# Shaping a minibinder for a periplasmic heavy metal sensor

A phenylalanine, flanked in sequence by arginine and lysine, stands out from a helix of our target, a periplasmic heavy metal sensor from Burkholderiales. Around it gather aromatic side chains from both helices of a 69-residue minibinder. Every structure and every verdict on binding here comes from computation, not experiment.

The target sequence: MQPWLKRTFVGVFGASALLGGVTACSYTQHRHGGWSSAGHEDAVRFKERAVDKVAARLALDAAQKAKLAVLVDRLQEQRLALRGSTDPRTELASLIGDETFDRWHAQDLVNAKLQAVRDKSPQVIAALAEFYDGLKPEQQQKVRDYLQRGRSWHH

The starting binder: DDDDDDDDEDAKFFYKYATDSTGEIYEAAALLALVSNDEEAKKLVPTYKLQARFQASIGLFFVAVAKGD

Modelled complex:
Amino acid sequence: MQPWLKRTFVGVFGASALLGGVTACSYTQHRHGGWSSAGHEDAVRFKERAVDKVAARLALDAAQKAKLAVLVDRLQEQRLALRGSTDPRTELASLIGDETFDRWHAQDLVNAKLQAVRDKSPQVIAALAEFYDGLKPEQQQKVRDYLQRGRSWHH
Amino acid sequence: DDDDDDDDEDAKFFYKYATDSTGEIYEAAALLALVSNDEEAKKLVPTYKLQARFQASIGLFFVAVAKGD
């Protein structure tokens, strides 16, 4: 294993372990069923809050709000498909559970992630177009302004 | 009081959504590409990067909306 690859592999697991450690400390009292339930509850809560906030800020009418709700659904379906059905730590552990790296399982995971992107992207793009194209020009400008504002925090 | 908590909770929740999605998708793509040493995995890296940036932008858009500024 090349030193750079080993450092990258350790870095990825180290970051995951850090996040897992913080989550474990904060989530210990909420660990019972909360991982799966929290994921479902978070998705439902995200959709409700996200749709309501955008509708208020952009002054969406009922038809526009409905298109936004569809878009959020498609985004959440894509997110779920990309994450997979199992805990990410369990997926990664299955690749290194033996003395040799499980190259066959790794290839299956790569193929599954690629398939998820290919399967879900068309409907996300369509829902985005339906929502955005249904906005008035001033609403479209607010979308662009909020996108730019959010991106400025990233930089 | 409750309104402040809801808005603050929404912004934190949307931020968590954006960072969790971006980190997991991008880290998974990078890890699988590097360890597989496979040409199909290399082709996947740009798709994951684009998707990760798209998901992050959507999440940060919602954070900006929650803050209202």

Each round makes substitutions in the binder and compares the variant with the parent sequence, the best design so far.

## 1. V65->F

Binder V65, in the second helix, nestles among target K53, V54, R57 and Y146. A colleague thinks V65->F would bind more poorly. Do you agree?

The prediction sides with our colleague, by a wide margin. No reliable pose emerges, probably because a ring is too bulky for this enclosed space. We keep the starting design.

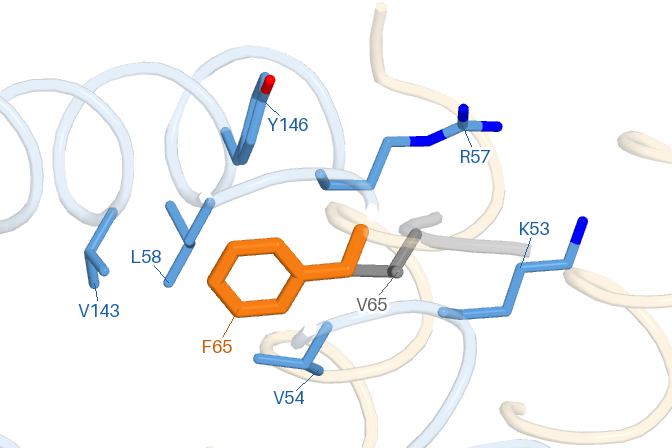
V65->F beside target K53, V54, R57 and Y146, with the old side chain gray, the new one orange and target residues blue. Throughout, dashed lines are the polar contacts of just the one model drawn; the text counts only contacts that most of the models share.

## 2. V35->Y + K67->F

Binder V35 touches target F101, and binder K67 lies against target W153. What do you predict for V35->Y + K67->F?

Probably much weaker engagement. The complex cannot be modelled with confidence. Either ring might crowd its neighbors, but we cannot separate the two effects. The parent sequence stays.

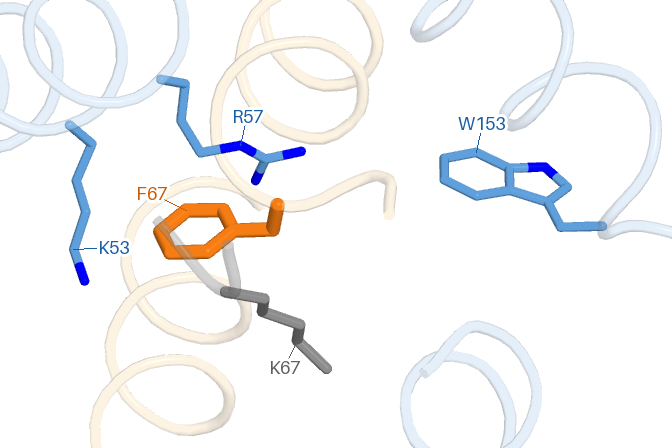
K67->F with target K53, R57 and W153.

## 3. A41->R

Binder A41, early in the second helix, only grazes target V110. Is A41->R good or bad for binding?

Very good, by prediction, and it becomes the parent sequence. Yet R41 makes no lasting contact with the target. The pose shifts: binder Y17 gains a hydrogen bond to target R79, and binder A28 and L31 reach target R83 and P88, while binder F54 leaves target L128. The arginine's own contacts do not explain the gain, which may be indirect.

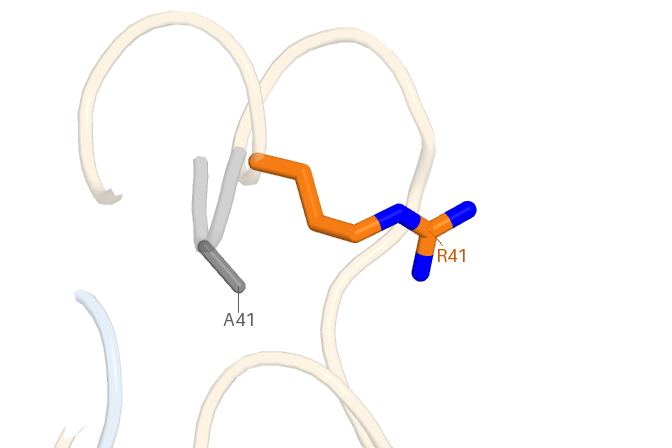
A41->R, with the old binder laid onto the new pose and no target residue near enough to draw.

## 4. S36->A + E40->Q

Binder S36, in the loop between the helices, brushes target V110. Binder E40 rests on that valine and hydrogen-bonds to target Q107. Is S36->A + E40->Q an upgrade or a downgrade?

A predicted upgrade, and both substitutions are carried forward. A36 now packs against target V110, while Q40 keeps its V110 contact and hydrogen-bonds to target N111 and the Q107 backbone. Binder E27 also gains a salt bridge to target R89. A methyl group plausibly suits the valine, and an amide can both donate and accept hydrogen bonds, but the credit belongs to the pair.

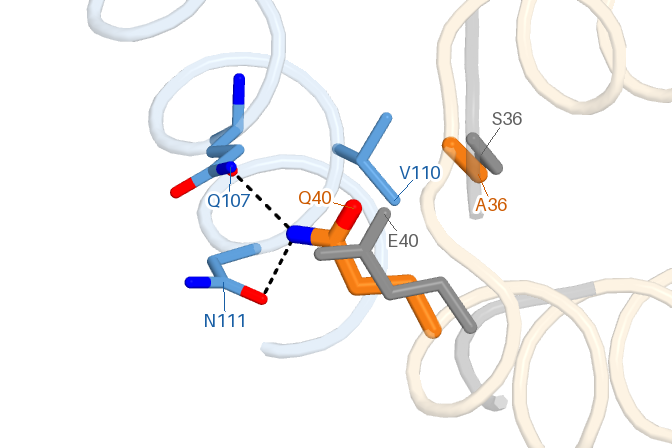
S36->A + E40->Q with target Q107, V110 and N111.

## 5. D20->N + D69->Q

Binder D20 hardly reaches target R79, while the terminal D69 forms a salt bridge with target R149. How would D20->N + D69->Q change the interaction?

It likely wouldn't, in the model. N20 has no stable contact, and Q69 trades the salt bridge for a hydrogen bond through its backbone. These charges seem dispensable, perhaps because water competes for them. We retain the parent sequence.

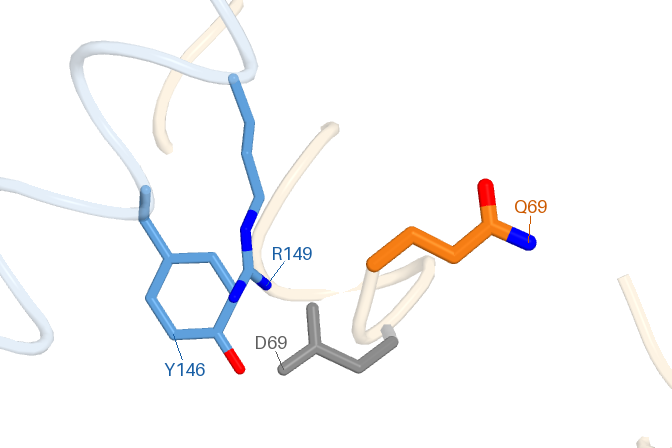
D69->Q with target Y146 and R149.

## 6. Y48->M

Binder Y48, in the second helix, now leans on target L82 and hydrogen-bonds to its backbone. Is a colleague right to expect poorer binding from Y48->M?

Yes, predicted binding falls, and we discard the variant. M48 only skims target L82. Methionine has neither a hydroxyl nor a broad ring, so losing the bond, the packing or both may be responsible.

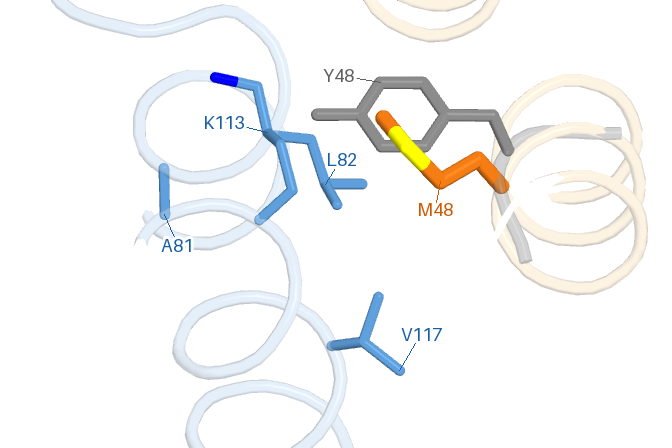
Y48->M with target A81, L82, K113 and V117.

## 7. S21->I

Binder S21, in the first helix, touches target R79 and hydrogen-bonds to it. What would you forecast for S21->I?

Probably no change in engagement. I21 loses the bond but still lies along the arginine, whose hydrocarbon stem may suit a nonpolar neighbor well enough. The parent sequence stands.

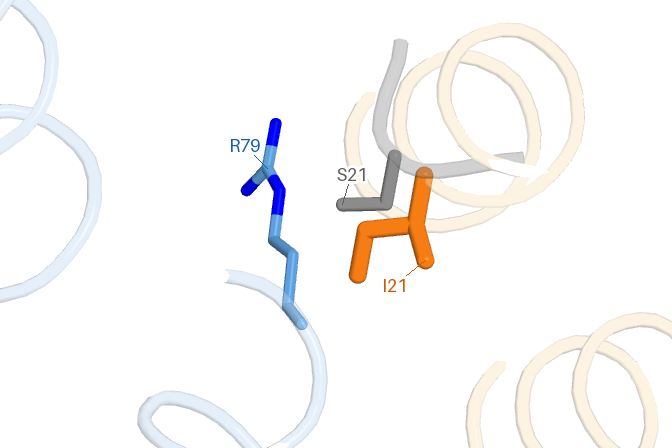
S21->I with target R79.

## 8. Q40->L + G68->Y

Binder Q40 hydrogen-bonds to target Q107 and N111, and the backbone of binder G68 bonds to target R149. Is Q40->L + G68->Y good or bad?

Neither, according to the prediction, so neither is kept. L40 packs against target Q107, V110 and N111 without hydrogen bonds. Y68 lies on target R149 and W153 and makes backbone-mediated bonds to R57 and Y146, while binder A64 loses W153. Packing may replace the lost bonds, or one substitution may offset the other.

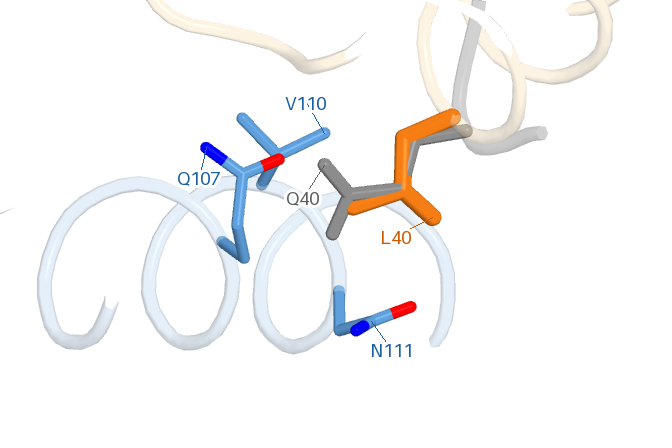
Q40->L with target Q107, V110 and N111.

## 9. F14->Y

Binder F14, in the first helix, sits against target F46, R49 and A50. Would F14->Y be a step up or down?

A large step down in predicted binding, and we leave it behind. Y14 keeps those neighbors and even hydrogen-bonds to the backbones of target R49 and A50. However, binder D10 and F13 lose packing, and binder Y17 loses its bond to target Q76. Making room for the hydroxyl may displace this stretch of helix, costing more than the new bonds return.

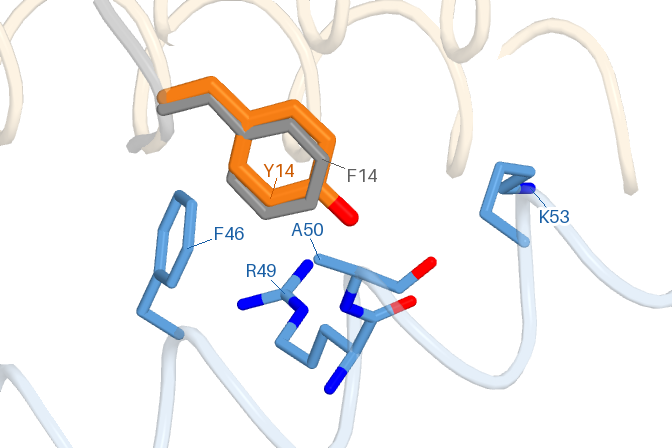
F14->Y with target F46, R49, A50 and K53.

## 10. V65->M + A66->E

Binder V65 still sits among target K53, V54, R57 and Y146, and the backbone of binder A66 bonds to R57. What would V65->M + A66->E do to the interaction?

It is predicted to weaken it greatly, leaving no trustworthy pose, and the parent sequence remains. As in round 1, a larger residue at binder position 65 may not fit, although the glutamate could also be responsible.

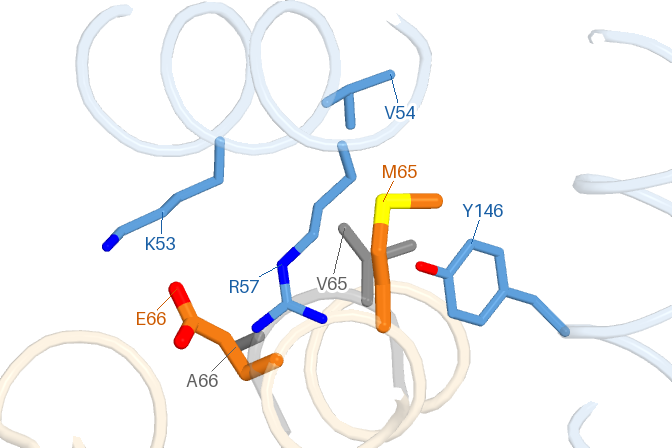
V65->M + A66->E with target K53, V54, R57 and Y146.

## 11. Y26->L

Binder Y26, in the first helix, meets target F9 and F13. Our colleague suspects that Y26->L binds more poorly. What is your opinion?

Predicted binding is comparable. L26 gives up both phenylalanines and makes only glancing contact with target T23. This aromatic patch apparently contributes little, but with nothing gained we keep tyrosine.

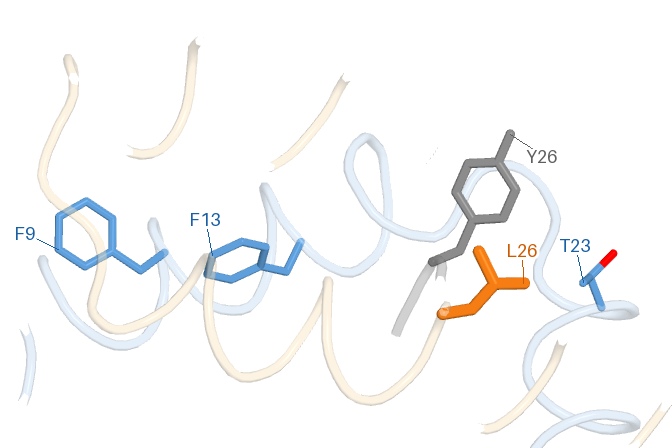
Y26->L with target F9, F13 and T23.

## 12. F13->L + A28->I

Binder F13 covers target R45, F46 and R49, while binder A28 sits just within reach of target L82, R83 and P88. Can you predict the consequence of F13->L + A28->I?

Engagement probably stays the same. L13 keeps the two arginines but loses target F46, and I28 settles on target P88. Binder Y17 also loses several contacts. Gains and losses may balance, and the parent sequence is unchanged.

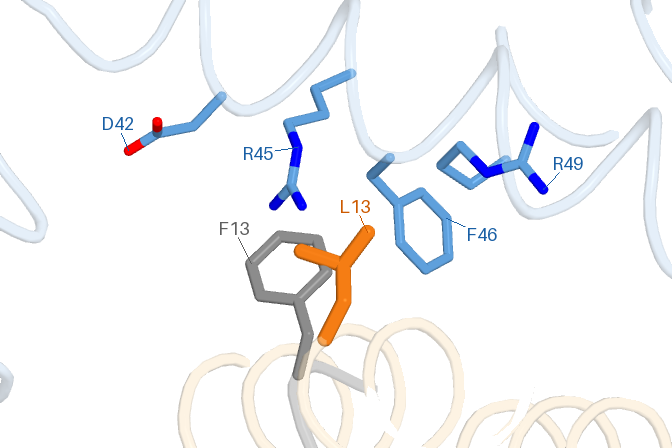
F13->L with target D42, R45, F46 and R49.

## 13. D20->E + L31->F

Binder D20 lies at the fringe of target R79, and binder L31 rests on target P88, R89 and L92. Does D20->E + L31->F help or hurt?

Neither, as computed, and we pass it over. E20 approaches the like charge of target D42. F31 keeps target P88 and L92 and adds E91 and L109, but the salt bridge from binder E27 to target R89 disappears. There seems to be room for a ring here, with no net benefit from the pair.

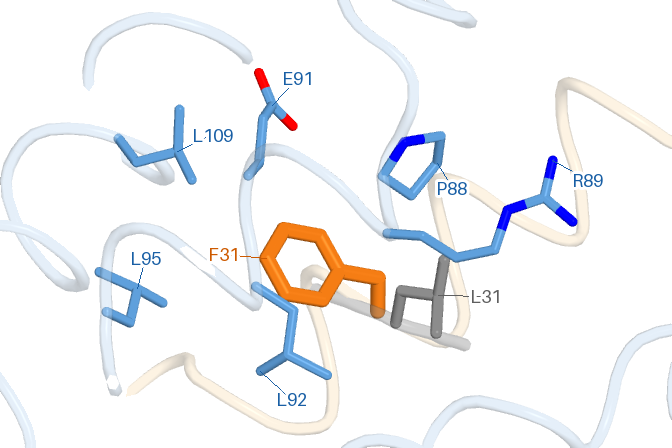
L31->F with target P88, R89, E91, L92, L95 and L109.

## 14. Y48->L

We return to binder Y48, with its packing and hydrogen bond at target L82. Is Y48->L an upgrade or a downgrade?

A predicted downgrade, so tyrosine stays. L48 makes only faint contact with target L82 and V117. Two different nonpolar replacements now fall short, suggesting that this position needs tyrosine's reach or hydroxyl. Both also cost binder Q40 its bond to the target Q107 backbone.

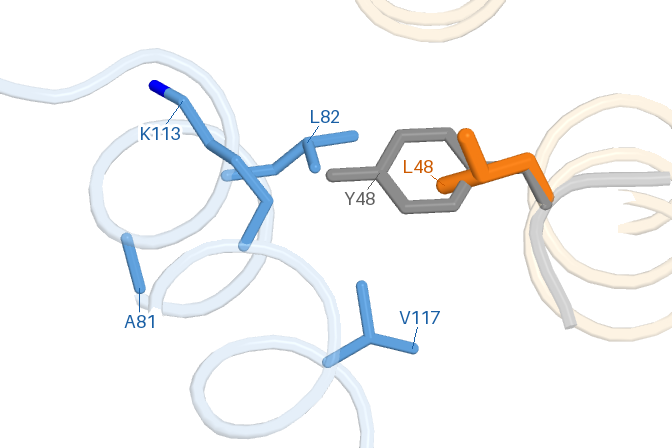
Y48->L with target A81, L82, K113 and V117.

## 15. F14->E + Y17->M

Binder F14 and Y17 both touch target F46. Y17 also contacts target D42 and A43 and hydrogen-bonds to Q76 and R79. How would F14->E + Y17->M alter binding?

The expected result is far weaker binding, with no dependable pose, and the variant is dropped. Removing two rings and placing a charge by target F46 probably disrupts the cluster, though we cannot apportion the loss.

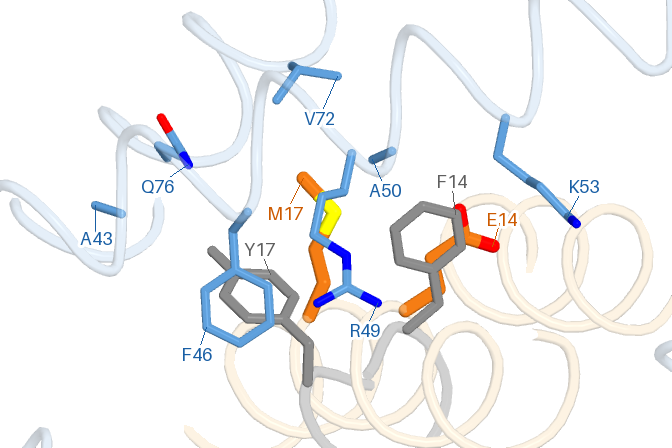
F14->E + Y17->M with target A43, F46, R49, A50, K53, V72 and Q76.

## 16. E27->A + F62->V

Binder E27 pairs with target R89, and binder F62 fits against target F46, A50 and V54. Would you back a colleague who expects poorer binding from E27->A + F62->V?

The model does, emphatically, finding no convincing pose. Valine may leave a hydrophobic gap. Since round 13 tolerates losing the E27 salt bridge, F62->V is the likelier cause, though it is not tested alone. We keep the parent sequence.

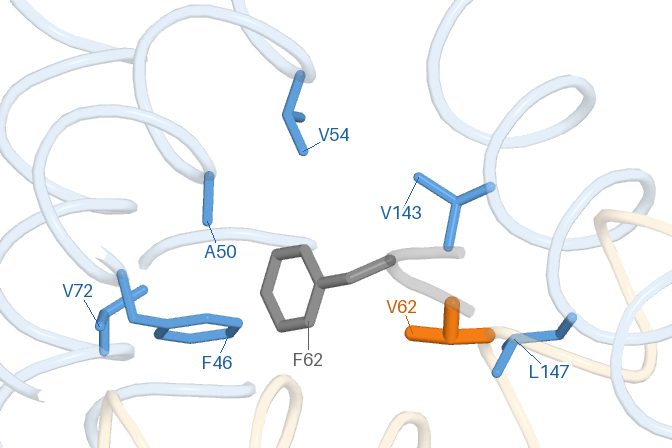
F62->V, laid onto the earlier design's pose, with target F46, A50, V54, V72, V143 and L147.

## 17. F54->M + A66->Y

Binder F54 contacts target L75 and V124, and binder A66 bonds to target R57 through its backbone. What do you anticipate from F54->M + A66->Y?

Probably much weaker engagement, so this variant is set aside. M54 scarcely reaches target L75, Q78 and V124. Y66 packs on target A50 and K53 and hydrogen-bonds to the R49 and A50 backbones, but the pose shifts, and binder D7 and D10 lose salt bridges to target R57 and K53. Lost packing, an intruding tyrosine or both could explain it.

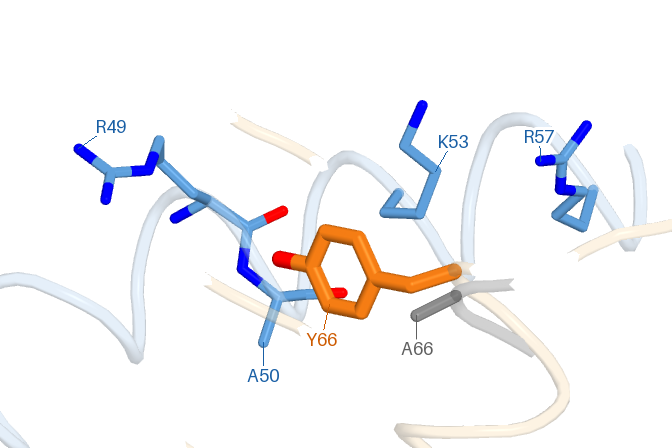
A66->Y with target R49, A50, K53 and R57.

## What this target wants

The best design comes from round 4 and carries S36->A + E40->Q + A41->R. It is predicted to bind far better than the start, with a confidently modelled interface.

The final binder: DDDDDDDDEDAKFFYKYATDSTGEIYEAAALLALVANDEQRKKLVPTYKLQARFQASIGLFFVAVAKGD

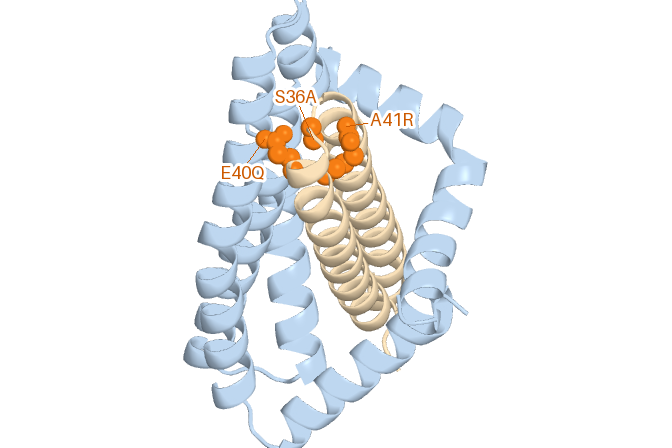
The final complex, with the target pale blue, the binder pale orange and side chains that differ from the start as orange spheres.

The predictions favor an aromatic cluster around target F46, supplied by binder F14, Y17 and F62, along with compact V65 beside target V54 and tyrosine at binder position 48 against target L82. Single substitutions support F14, Y48 and V65. The case for Y17 and F62, and for retaining V35, F54, A66 and K67, rests on paired changes.

Near the binder's loop, they favor arginine at 41, for reasons that remain unclear, and alanine at 36 together with glutamine at 40. Binder D7, D10 and E24 complement the target's basic side chains but are untested. Binder positions 20, 21, 26 and 69 appear tolerant.

The predictions argue against enlarging binder V65, adding a hydroxyl to F14, or replacing Y48 with an aliphatic residue. Above all, they favor preserving the fit of the core, since extra hydrogen bonds can accompany a much poorer design.